Q: How does a binder cover a site that combines hydrophobic patches, exposed strand backbone and a cluster of arginines? The target is a DUF4123 domain-containing protein from Salinivibrio, and the design is a 71-residue minibinder.

Target sequence: MATHYWLLVDAVRISDAAQLIQEHFSVVQILPLYAGTPFDYLLEQSPYLVNMGSDIANVETWRTLPYFDTSSVIFAVDDNICADDFIAHLQAMLKIDVAGQVLCLRFQSQRFWDAVLAQANTDDIAQCLGPSKGVFWFNSDDVPVCLYKPNPFTPVEGEQQDSVFKQWV

Starting binder: KSFQESLVEYSFENLDKGKKIDFLIPLKNGKVYDVEPIDSEDGKIKVVVIDLSDGSYEILDKDEFLEFLKQ

Structure prediction before any mutation:
């Protein structure tokens, strides 16, 4: 079972995101996440979703690109998962309705996943990840961390150390 | 109510405790705002609200930001 890695990169805070993506990452497919959604009119502000294939990003490249540490994340998706189902899941997470105000959630952000790790239970983690098995980001201490979908026979959930490197096999 | 909505609501209620979530606010009039919580010198959280059409911005405290959301 092969794992494919999808990089999601903010384009509001990373002004030359598309160029940096093409220069520094393996790109099998790249699309603006908002395309085909109710936020299609915001394409200029859309994060880029990048299928990197089985080649997960070099951690030091990822760490050192401007604002990638705060404003990009990597999803791990097994190759038996339909890419359209994964993309649709991410697109379904965009719209947040808070007190009658529609918000567009920037879950490519370090802050969002730090909050998920700190507060989510097993079911919440599974809902956020959808068909993906895990997500990787840099936390507020500039440490690469990951959060995996819970396995009922493996009690470790959301604990992060240097596991990003050990689990990228 | 999704977990993501609950998380955003929790972040708003706890801005002064450093719970920061990033989002865009697309208004019905076509304006789009980038919202970023920031630390301030008095140890309180402020919210920078950036109009993406021209880059102009305001810095709002929690009550001002919640009122901004009601427009």
């Amino acid at each position: 079972m092969a794992t494919h890695y999808w990089l999601l990169v903010d384009a509001v805070r990373i002004s030359d995101a598309a160029q940096l993506i093409q220069e520094h990452f393996s790109v099998v497919q790249i699309l603006p996440l908002y395309a085909g959604t109710p936020f299609d009119y915001l394409l200029e502000q859309s994060p880029y979703l990048v299928n990197m294939g089985s080649d997960i990003a070099n951690v030091e490249t990822w760490r050192t690109l401007p604002y990638f540490d705060t404003s990009s994340v990597i999803f791990a998706v097994d190759d038996n998962i339909c890419a359209d189902d994964f993309i649709a899941h991410l697109q379904a997470m965009l719209k947040i309705d808070v007190a009658g105000q529609v918000l567009c959630l920037r879950f490519q952000s370090q802050r969002f996943w730090d909050a998920v790790l700190a507060q989510a239970n097993t079911d919440d983690i599974a809902q956020c990840l959808g068909p993906s098995k895990g997500v990787f980001w840099f936390n507020s201490d500039d440490v690469p961390v990951c959060l995996y979908k819970p396995n009922p026979f493996t009690p470790v959930e959301g604990e992060q150390q240097d596991s990003v490197f050990k689990q990228w096999v | 109510k999704s977990f993501q909505e609950s998380l955003v609501e929790y972040s708003f209620e706890n801005l002064d405790k450093g719970k920061k979530i990033d989002f865009l606010i697309p208004l019905k009039n076509g304006k789009v705002y980038d919202v970023e919580p920031i630390d301030s010198e008095d140890g309180k959280i402020k919210v920078v609200v950036i109009d993406l059409s021209d880059g102009s911005y305001e810095i709002l405290d929690k009550d001002e930001f919640l009122e901004f959301l009601k427009q």

A: It has to bury nonpolar surface while offering partners to the polar groups it takes out of water. Every effect on binding here is a prediction, drawn from structures that are themselves computed rather than measured. Each trial is compared with the parent, the best design so far, and only advantageous mutations carry forward.

Q: In the binder's first strand, F23 rests against target L103. What does F to N at position 23 do?

A: It is predicted to be severely damaging. No reliable binding pose emerges, possibly because a small polar amide cannot replace the ring's hydrophobic packing.

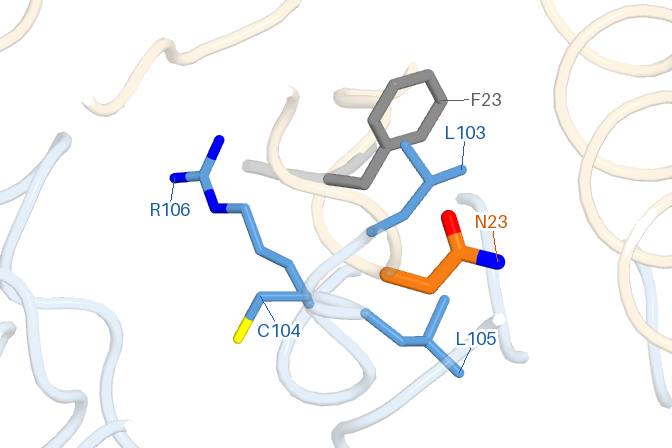
F to N at position 23, overlaid on the parent's pose near target L103 and R106, with the old side chain gray, the new one orange and target residues blue. Each close-up shows one of several predicted models, with close polar atoms joined by dashes; only those that persist from model to model count as bonds in the text.

Q: Binder F3, in the first helix, nestles among target V116, A120, D124 and C128. What about F to K at position 3?

A: This mutation is predicted to be damaging, and the binder's placement becomes uncertain. Despite the nearby aspartate, lysine probably suits this largely nonpolar patch poorly.

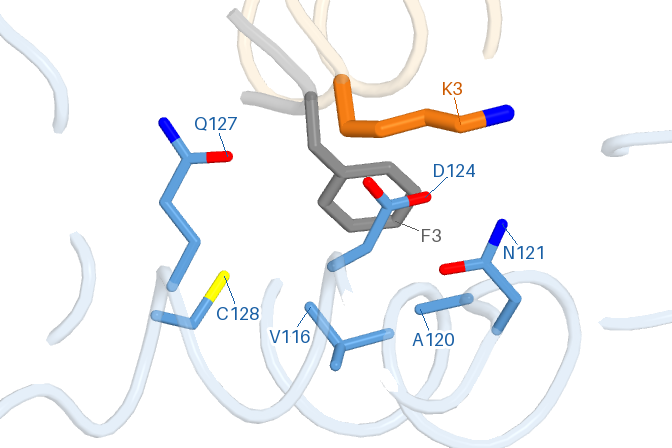
F to K at position 3, with target V116, A120, D124 and C128.

Q: And F to S at position 3, against that same patch?

A: Serine is also predicted to be damaging, again without a dependable pose. Both results suggest that hydrophobic bulk matters here.

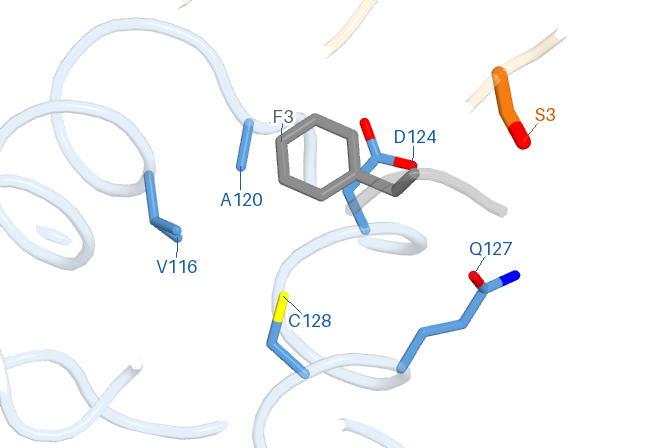
F to S at position 3, overlaid on the parent's pose near target V116, A120 and C128.

Q: Back beside target L103, how does F to R at position 23 fare?

A: The prediction is strongly damaging, with no trustworthy pose. Arginine is large but charged, so size alone apparently cannot replace phenylalanine.

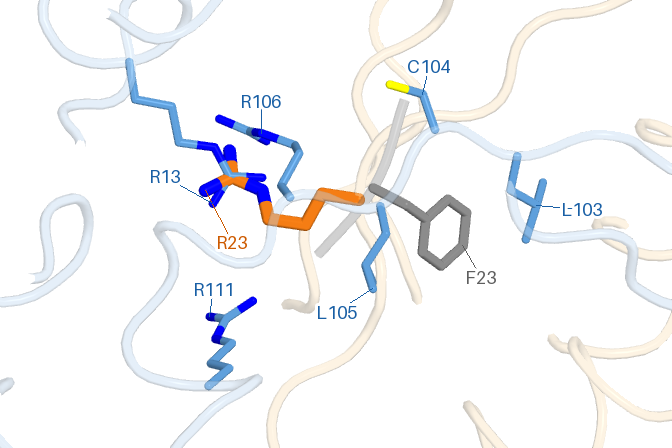
F to R at position 23, overlaid on the parent's pose near target L103, R106 and R111.

Q: Binder loop residue D22 forms salt bridges with target R13 and R111, and hydrogen bonds with S109 and the R106 backbone. What follows from D to Q at position 22?

A: It is predicted to be tolerated, with no real change. Glutamine only grazes the three arginines, and the contacts do not explain why that costs so little.

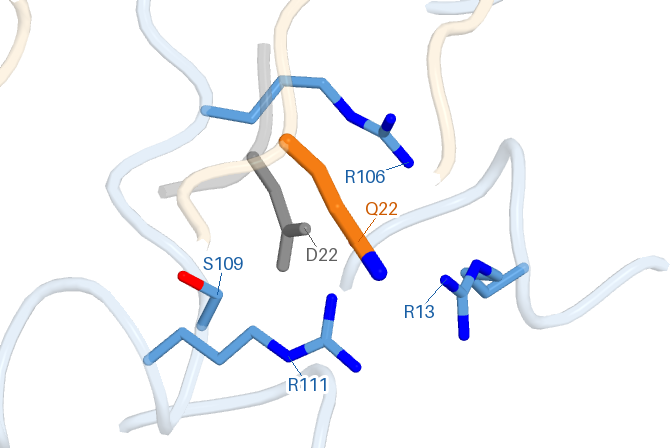
D to Q at position 22, with target R13, R106, S109 and R111.

Q: Binder D39, in the second strand, has no consistent contact with the target. What about D to E at position 39?

A: This is predicted to be advantageous, so E39 enters the parent. Glutamate makes no lasting contact either, leaving the gain unexplained.

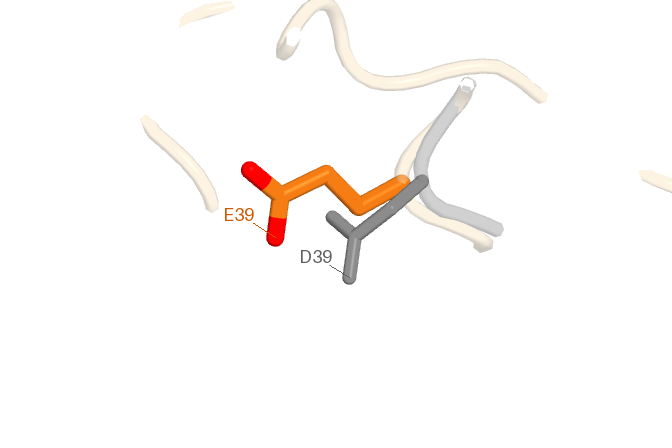
D to E at position 39, with no target residue near enough to draw.

Q: Binder D22 still pairs with target R13 and R111. What happens with D to E at position 22?

A: The longer acid is predicted to be damaging. Both salt bridges persist and binder I21 meets target F112, but binder I25 loses target Q101, and binder P37 loses its backbone hydrogen bond to target R111. Since equally long glutamine is tolerated, the cost may come from shifting the interface to keep those salt bridges.

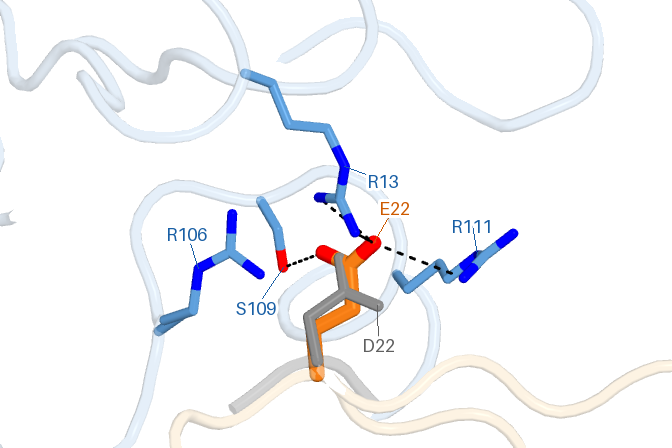
D to E at position 22, with target R13, R106, S109 and R111.

Q: In the second strand, binder D34 touches target V12 and forms salt bridges with R13 and R106. What does D to G at position 34 do?

A: It is predicted to be highly damaging, and no pose is convincing. Glycine removes the charge pairing and may also loosen the strand.

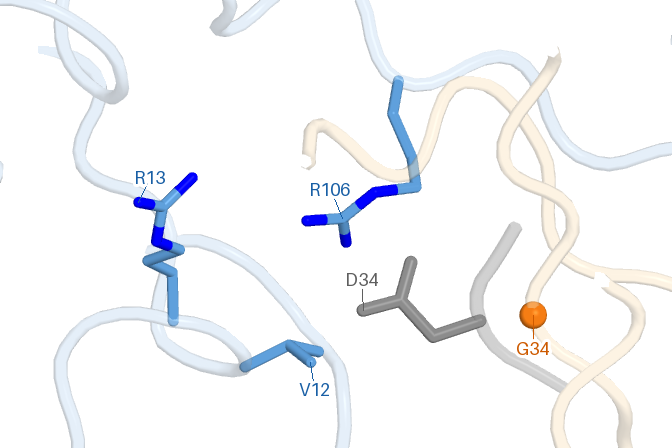
D to G at position 34, with target V12, R13 and R106.

Q: Binder L27, in the first strand, just brushes target Q101. How about L to K at position 27?

A: Lysine is predicted to be strongly advantageous and is kept. It has no stable target contact here. Elsewhere, binder Q4 gains a hydrogen bond to target Q127, binder I25 and P37 lose contacts, and binder K20 approaches target arginines. These shifts hardly explain the gain, though replacing an exposed leucine with a charged residue may help.

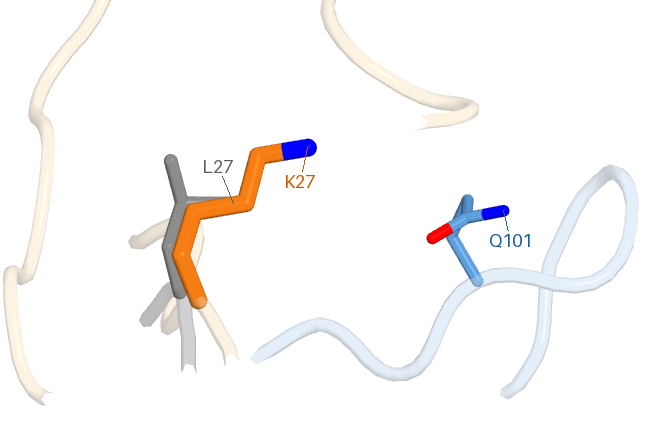
L to K at position 27, with target Q101.

Q: Binder E5, in the first helix, lies against target I96 and D97, hydrogen bonding to the latter's backbone. And E to L at position 5?

A: It is predicted to be tolerated, without benefit. Leucine only skims target I96, D97 and V98. New contacts elsewhere with target Q101 and Q119 may offset lost packing on V98.

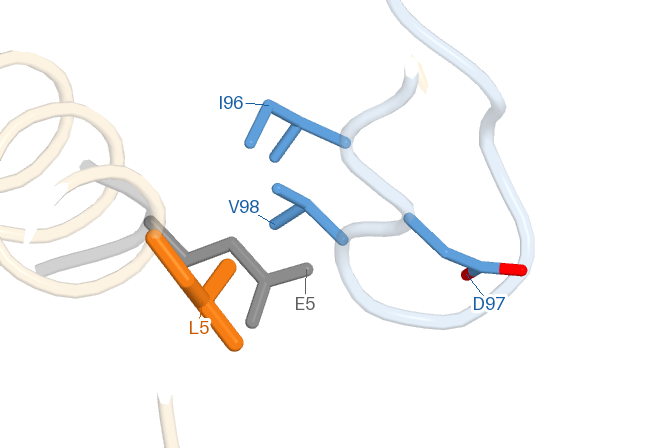
E to L at position 5, with target I96, D97 and V98.

Q: Binder loop residue K20 sits near target R106 and R111, also positively charged. What comes of K to L at position 20?

A: The mutation is predicted to be advantageous, and L20 joins the parent. Leucine makes only faint contact with target R111, so relief of repulsion is the likelier cause. Binder Y10 also reaches target Q119, while the backbones of binder P26 and V35 hydrogen bond to target Q101 and R13, respectively.

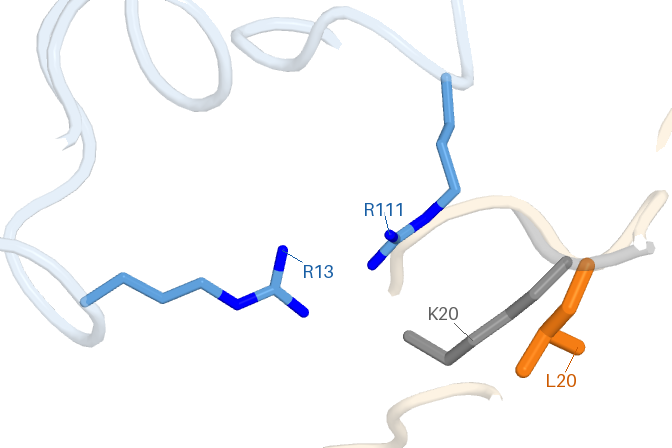
K to L at position 20, with target R13 and R111.

Q: Next door, binder I21 leans on target F112. What about I to K at position 21?

A: That is predicted to be very damaging. Lysine lies against target R13, and binder D22 loses its salt bridge to that arginine. Repulsion and lost hydrophobic packing probably outweigh new contacts from binder G18 and K19 to target R111.

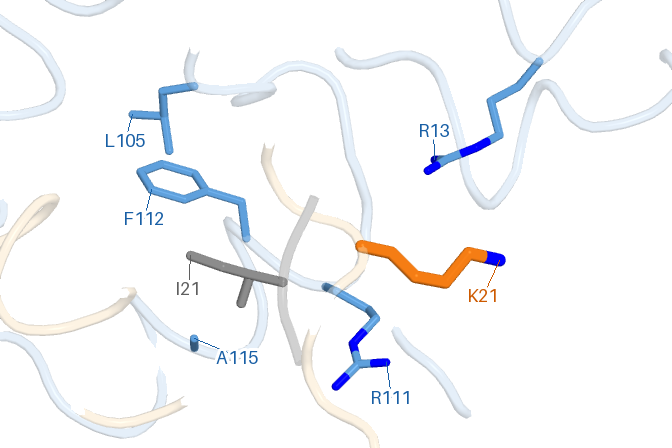
I to K at position 21, with target R13, R111 and F112.

Q: In the first helix, binder Q4 touches target L105 and hydrogen bonds to Q127. How does Q to K at position 4 compare?

A: It is predicted to be tolerated, about level with the parent. Lysine contacts target I96 and L105 and bonds to the backbones of A92, M93 and K95, apparently an even trade for the bond to Q127.

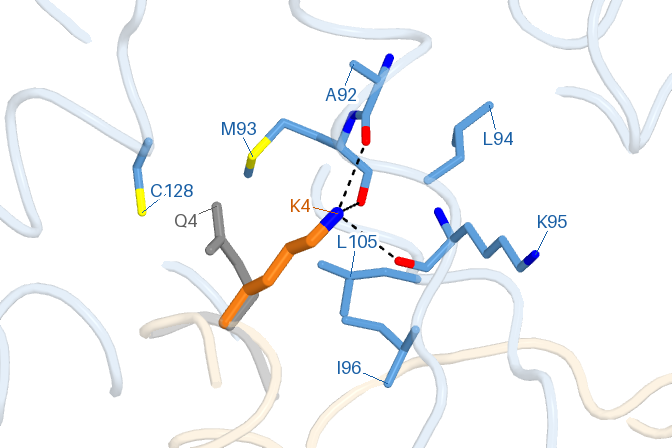
Q to K at position 4, with target A92, M93, K95, I96 and L105.

Q: The backbone of binder P26, in the first strand, bonds to target Q101. What does P to I at position 26 bring?

A: Little changes, as isoleucine is predicted to be tolerated. It keeps that bond, meets target F39 and V102, and pairs backbones with V102, plausibly using the amide hydrogen that proline lacks. Contacts lost by binder E5, V8 and L52 may cancel the benefit.

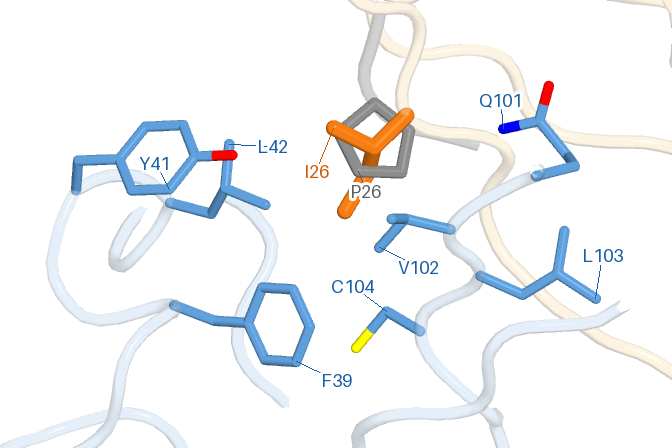
P to I at position 26, with target F39, Q101 and V102.

Q: In the current parent, binder K27 hydrogen bonds to target Q101. What about K to R at position 27?

A: The swap is predicted to be neutral. Arginine scarcely reaches target Q101, and binder P26 loses its bond there, suggesting that polarity at position 27 matters more than a particular contact.

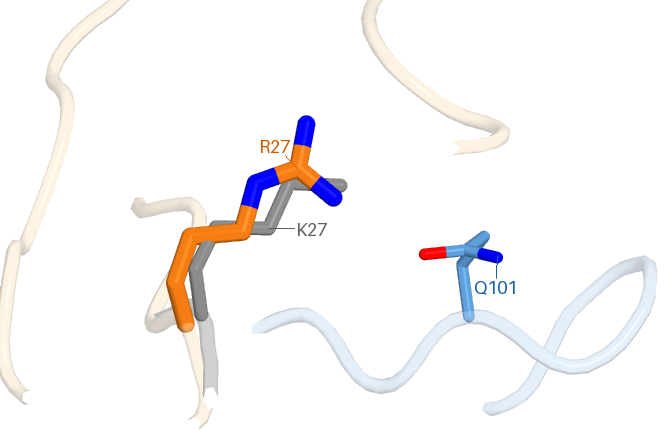
K to R at position 27, with target Q101.

Q: And Q to R at position 4, where glutamine contacts target L105 and Q127?

A: Arginine is predicted to be tolerated, with no gain. It fits against target M93, I96 and L105 and bonds to the M93 backbone, while binder E5 loses its bond to target D97. Several long polar side chains seem to serve equally here.

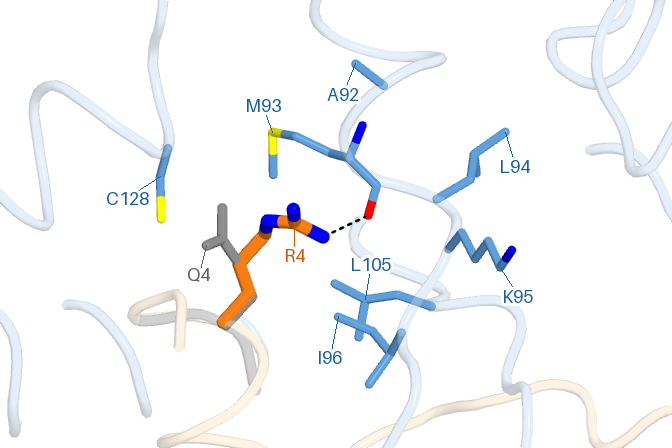
Q to R at position 4, with target M93, I96 and L105.

Q: Which design comes out best overall?

A: The one combining D to E at position 39, L to K at position 27 and K to L at position 20. It is predicted to be far better than the start, with a confidently modeled interface.

Final binder: KSFQESLVEYSFENLDKGKLIDFLIPKKNGKVYDVEPIESEDGKIKVVVIDLSDGSYEILDKDEFLEFLKQ

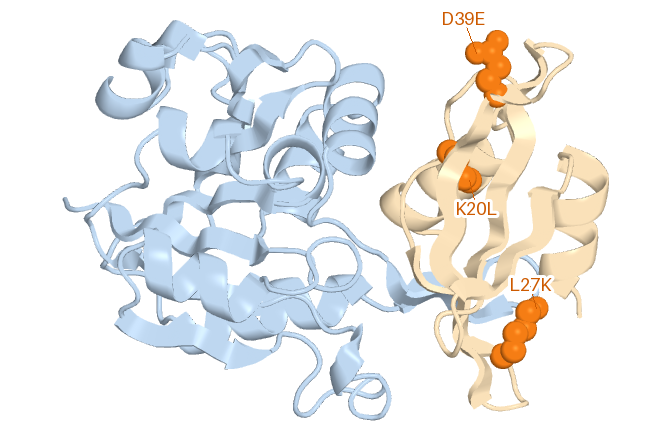
The final complex, with the target pale blue, the binder pale orange and the mutated side chains L20, K27 and E39 as orange spheres.

Q: What does this target want from a binder?

A: The predictions favor hydrophobic side chains at binder F3, against the helical patch around target V116, at binder I21, against target F112, and at binder F23, against target L103. Binder D22 and L24 pair backbones with target R106 and C104.

Facing the target's arginines, they favor an acid at binder position 34, aspartate or glutamine over glutamate at 22, and leucine over lysine at 20. Binder position 27 prefers lysine or arginine to leucine, 39 prefers glutamate for unclear reasons, and 4, 5 and 26 allow some variation. They argue against putting polar residues in place of binder F3 or F23, stripping the side chain from binder D34, or bringing positive charge near the arginine cluster.